Side-chain choices in a minibinder against a Flavobacterium acyl carrier protein

The target is an acyl carrier protein from Flavobacterium.

Target sequence: MIKKLKEEILLKDASIKKVQFDKYWFYDLKDVSDYLNEDLSEVEFIHLPFIVDEVKVNTKCATLEDIERIRTAREKAI

Starting binder sequence: SELDRRMEATIGEFRDLSEELIGNVYDEAELKRKLDGTFDKHLSRLKGMGLSDSQMLRAVYAMIYISAMALHVGRKKIRALAQ

All structures and effects on binding described here come from computation rather than measurement.

The first step makes the mutations R15→N/E19→N in helix 1 of the binder, and the modelled interface deteriorates sharply. In the starting design, R15 only grazes target Q20 and F21, while E19 rests against target F21 and D22 and hydrogen bonds to the D22 backbone. The variant has no reliably predicted binding position. The shorter asparagines may fail to reach this patch, but the loss cannot be assigned to either one.

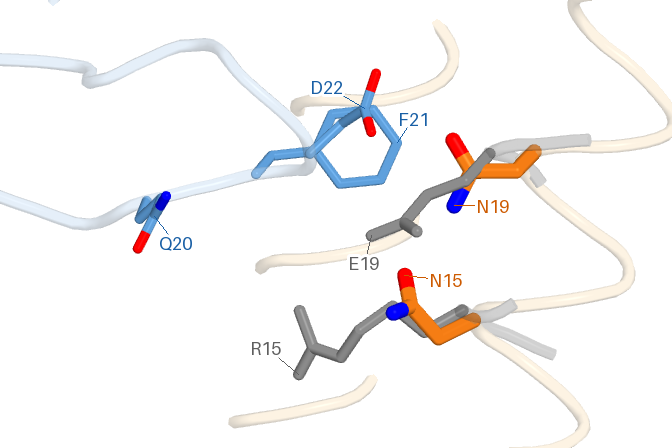
Binder mutations R15→N/E19→N are shown with target Q20, F21 and D22, with the old side chains in gray, the new ones in orange and the target residues in blue. These views use one predicted model apiece and draw its polar contacts as dashes; some don't hold up in repeat predictions, and the text doesn't count them.

H72→Y, in binder helix 3, is strongly disfavored by the calculation. The histidine lies against target F26, E44 and I46 and forms a hydrogen bond with target D66. Tyrosine brings a longer aromatic side chain that this version of the binder may not accommodate, although the predicted complex is too uncertain to show where it goes.

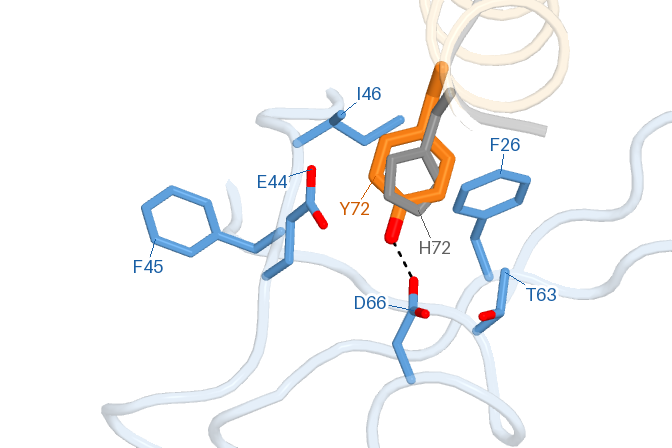
The binder's H72→Y is shown with target residues including F26, E44, I46 and D66.

Pairing H72→K/K77→V on the starting binder also makes the modelled interface deteriorate badly, with no dependable placement on the target. Lysine replaces the histidine ring with a flexible, charged chain, and valine replaces a residue that only brushes target Y24. Position 72 has more contact to lose and is the likelier cause, but the mutations are not tested apart.

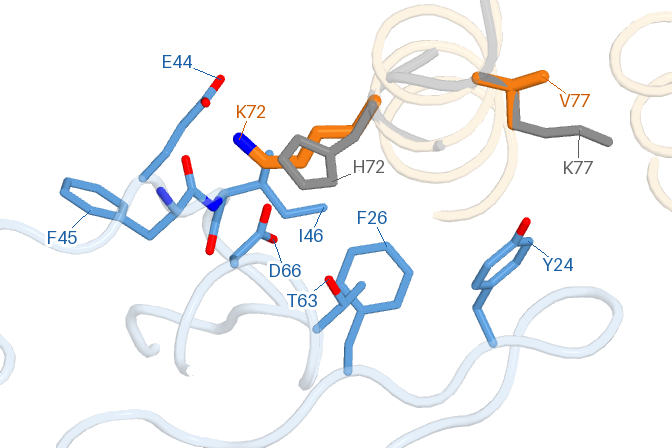
The H72→K/K77→V variant is overlaid on the earlier design's position, near target Y24, F26, E44, I46 and D66.

With R15→Y/A70→F, the binder is heavily disfavored by the calculation. Both positions face target F21: R15 touches it lightly from helix 1, and A70 sits against it from helix 3. Adding two aromatic rings could crowd the space that F21 occupies, though there is no trustworthy model of the variant complex to confirm this.

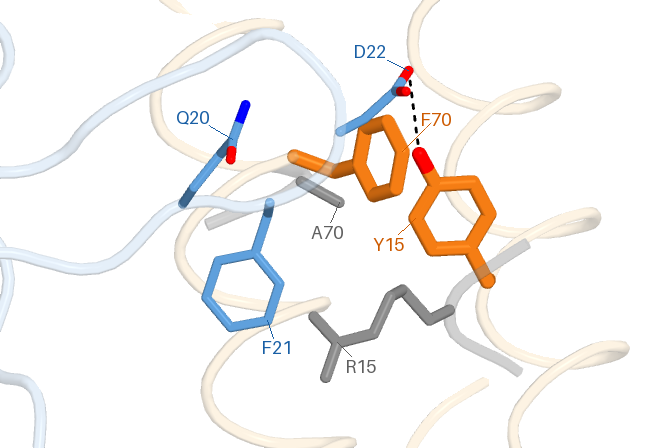
Binder mutations R15→Y/A70→F appear with target Q20, F21 and D22.

Shortening the binder's glutamate through E19→D causes a large deterioration in the modelled interface, and the binding position becomes uncertain. Aspartate keeps the negative charge that sits close to target D22, but has one methylene less. It plausibly retains the repulsion while losing the reach needed for target F21 and the D22 backbone. The starting design remains the running best.

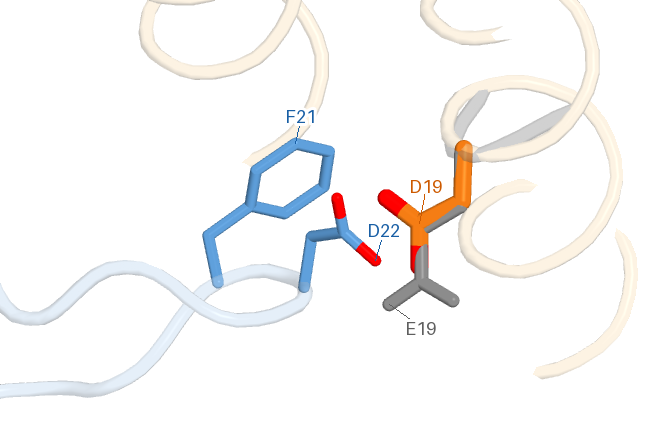
The E19→D variant is superimposed on the earlier design's position, beside target F21 and D22.

Reversing the charge at the same position, E19→K, improves the modelled interface. The lysine still lies along target F21 and D22, and although the backbone hydrogen bond goes, so does the close approach of like charges. Binder V73 also gains contact with target F21. No salt bridge to D22 appears in this model, so the likely benefit is relief from repulsion with a side chain long enough to cover the ring. That reading also fits the poor results with aspartate and asparagine. E19→K is carried forward.

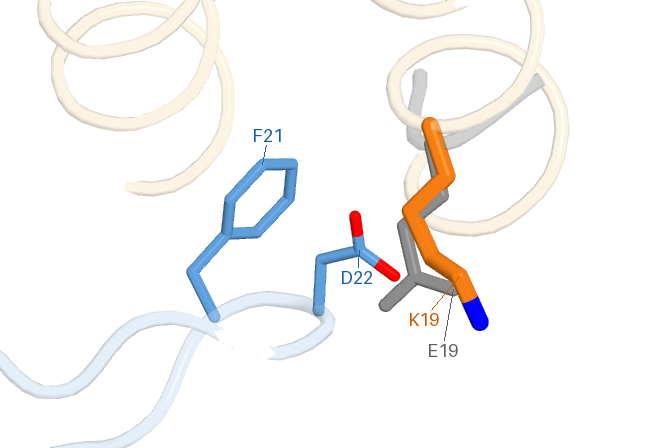
A close-up shows the binder's E19→K with target F21 and D22.

On this new running best, Y61→V in binder helix 3 is strongly disfavored by the calculation. Y61 has no consistent contact with the target, and the valine only just reaches target K56. The larger changes are elsewhere. Binder Y65 trades its hydrogen bond to target N58 for one to the backbone of target P49, binder M69 moves from target I46 toward V19 and Q20, and binder V73 leaves target F21. This suggests a shift in how the helix sits, with little return from the valine itself.

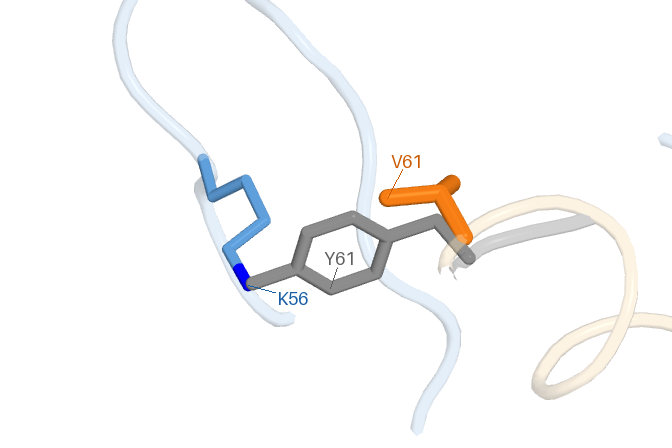
Y61→V is shown with target K56, with the old binder overlaid on the variant's position.

The next step, I64→E in the same helix, makes the modelled interface deteriorate steeply. The isoleucine makes no lasting target contact, and the glutamate merely skims target P49 and K56, without forming a salt bridge. Some contacts appear elsewhere, including a salt bridge from binder K19 to target D22, but binder Y65 and K76 lose hydrogen bonds to target N58 and T63, respectively. An unpaired charge at the interface may be costly, though these mixed changes do not explain the size of the drop.

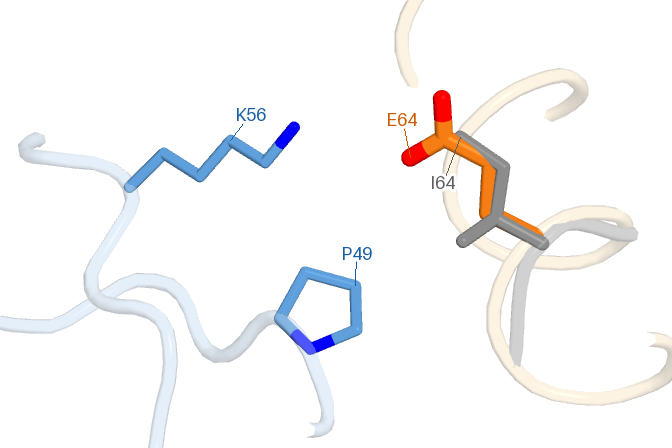
I64→E appears with target P49 and K56, with the old binder superimposed on the variant's position.

M69→H is strongly disfavored by the calculation and leaves the binder without a reliable placement. In the running best, this methionine reaches into a hydrophobic patch formed by target F21, F26, I46 and L48. A flexible, nonpolar chain can mould itself to such a surface, whereas a rigid, polar imidazole probably fits poorly and is costly to bury.

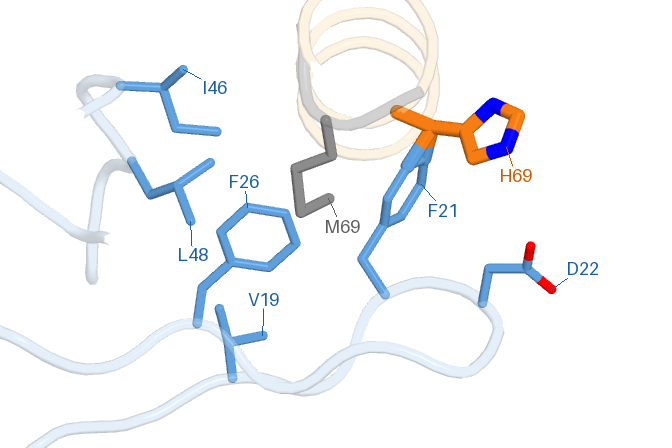
The binder's M69→H is drawn with target residues including F21, F26, I46 and L48.

Trimming the binder's tyrosine with Y65→A improves the modelled interface. Y65 lies against target L48 and P49 and hydrogen bonds to target N58, while alanine keeps only a light touch on L48 and P49. Binder Y61 now settles onto target P49 and K56, and binder S18 meets target F21, although some contacts go, including that of binder M69 with target I46. The bulky ring may have been holding neighbouring residues away from the target despite making contacts of its own. Y65→A joins E19→K in the running best.

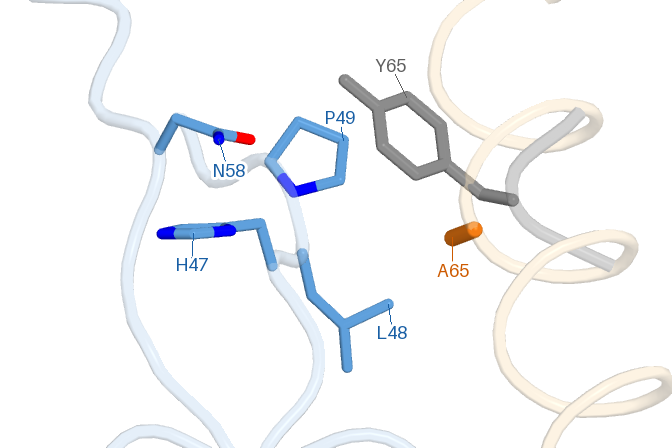
A close-up shows the binder's Y65→A with target H47, L48, P49 and N58.

K76→R leaves the modelled interface essentially unchanged. The binder's lysine forms salt bridges with target E44 and D66, whereas arginine pairs with target E65 and D66 and hydrogen bonds to target T63. Both sit near the like charge of target R69. This mostly acidic area seems to accept either cation, and the running best keeps its lysine.

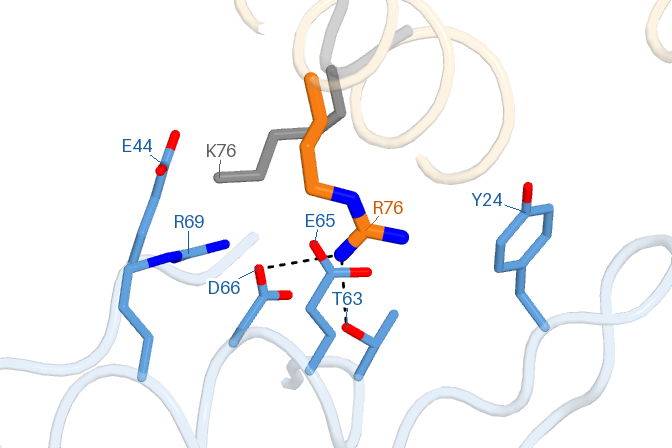
The binder's K76→R appears with target residues including E44, T63, E65, D66 and R69.

When M69→A shortens the binder's methionine, the modelled interface deteriorates greatly. M69 at this stage spans target V19, Q20, F21, F26 and L48, and alanine reaches only the phenylalanines. Binder H72 also loses its hydrogen bond to target D66, and binder K76 its salt bridge to target E44. A new contact between binder L57 and target I51 does not compensate. Together with the histidine result, this suggests that position 69 needs both length and nonpolar character.

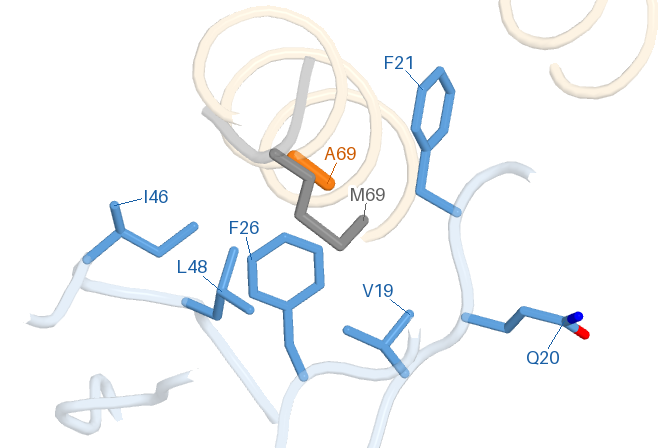
Target V19, Q20, F21, F26, I46 and L48 are drawn with the binder's M69→A.

Combining Y61→V/I64→E on the running best is strongly favored by the calculation. Where the tyrosine touches target P49 and K56, valine nestles against P49, F50, I51 and K56. Binder position 64, previously without a steady partner, now forms a salt bridge with target K56. Binder L57 gains contact with target I51, and binder A65 closes onto target P49.

Each of these mutations is strongly disfavored alone while the binder still has Y65. Removing that ring may let the helix approach closely enough for valine and glutamate to engage, or the two may depend on each other. Neither is tried alone alongside A65, so the explanations cannot be separated. Both mutations are carried forward.

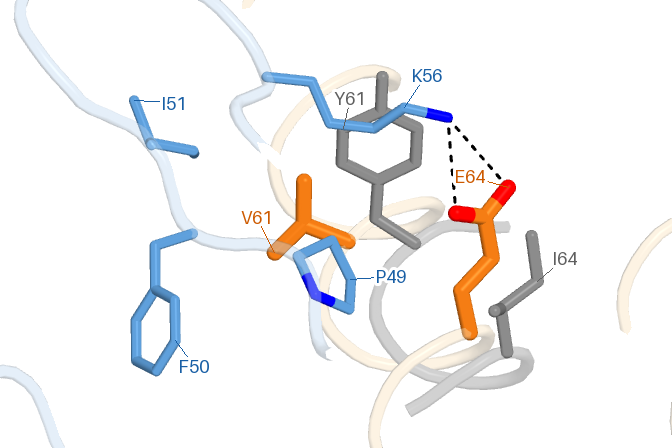
Binder mutations Y61→V/I64→E are shown with target P49, F50, I51 and K56.

L57→W, earlier in binder helix 3, is disfavored by the calculation. Leucine contacts target I51, and tryptophan extends that footprint to target E54, V55 and K56, but binder V61 loses its contact with target F50. The large ring may gain peripheral surface at the expense of the close fit around the valine. Leucine stays.

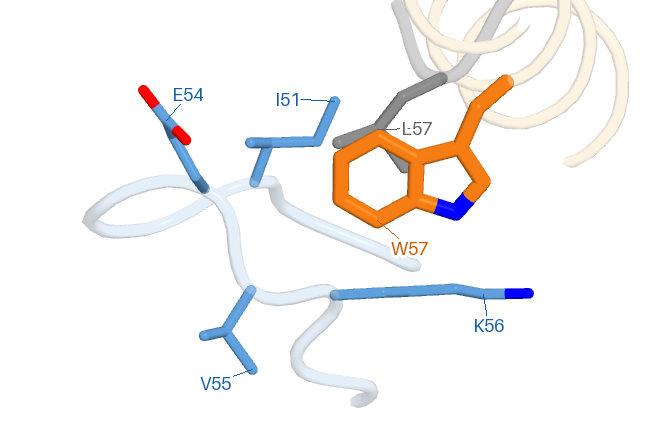
A close-up shows the binder's L57→W with target I51, E54, V55 and K56.

Applied to the current running best, H72→Y is neither favored nor disfavored by the calculation. Both rings lie against target F26, E44 and I46, and tyrosine adds a hydrogen bond to target D66 that the binder's histidine no longer makes. The same mutation is strongly disfavored in the starting design, so a better fit elsewhere may make this position more tolerant. H72 is retained.

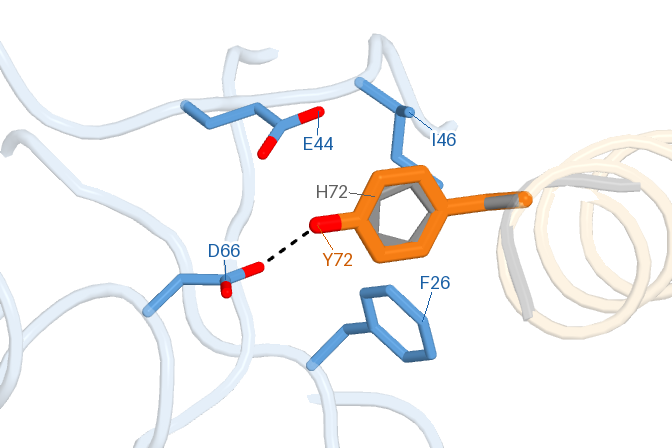
Target F26, E44, I46 and D66 are drawn with the binder's H72→Y.

With A68→Q/K77→D, the modelled interface holds about steady. Binder position 68 only grazes target I46, H47 and L48 as either alanine or glutamine, and position 77 stays at the fringe of target Y24 with either charge. Contacts from binder R15 to target F21 and from binder V73 to target F26 drop out at little apparent cost. Both mutated positions seem peripheral, and neither change is kept.

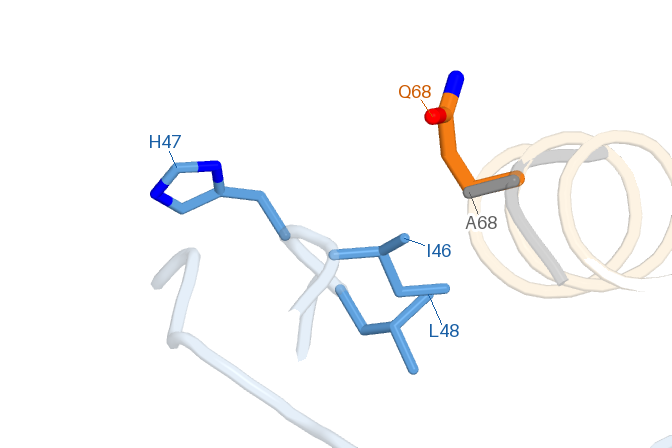
The binder's A68→Q appears with target I46, H47 and L48.

The best design overall carries E19→K/Y61→V/I64→E/Y65→A and is strongly favored by the calculation over the start.

Its sequence is: SELDRRMEATIGEFRDLSKELIGNVYDEAELKRKLDGTFDKHLSRLKGMGLSDSQMLRAVVAMEAISAMALHVGRKKIRALAQ

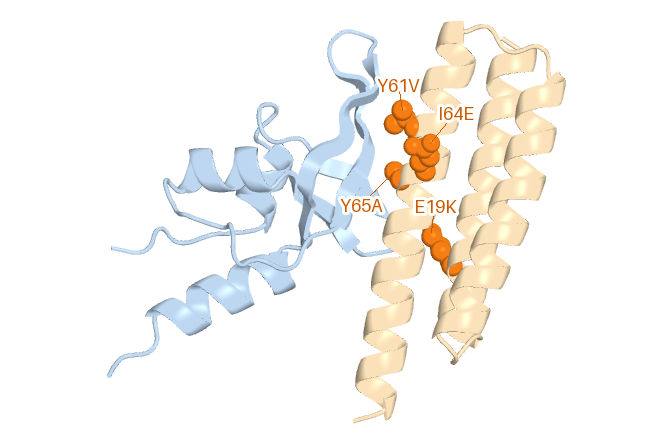
The whole final complex is shown with the target in pale blue, the binder in pale orange and the side chains that differ from the start as orange spheres.

The predictions favor a binder that surrounds target F21 and covers the hydrophobic surface beside it. Binder M69 is central, supplying a long, flexible, nonpolar side chain that neither alanine nor histidine replaces. Binder R15, S18, K19, I22, I66 and A70 also enclose F21, and binder V73 covers target Y24 and F26. At binder position 19, next to target D22, lysine is preferred to an acidic residue. Adding aromatic bulk at binder positions 15 and 70 together is disfavored.

Along the target strand from P49 to I51, the calculation favors compact side chains, with binder L57, V61 and A65 lying against the strand and binder E64 pairing with nearby target K56. V61, E64 and A65 are best treated as a set, since V61 or E64 alone beside Y65 fares poorly, and tryptophan is best avoided at 57. At the other end of the helix, the favored designs keep a ring at binder position 72 against target F26 and I46, with histidine the more consistent choice, and either lysine or arginine at binder position 76 facing target D66.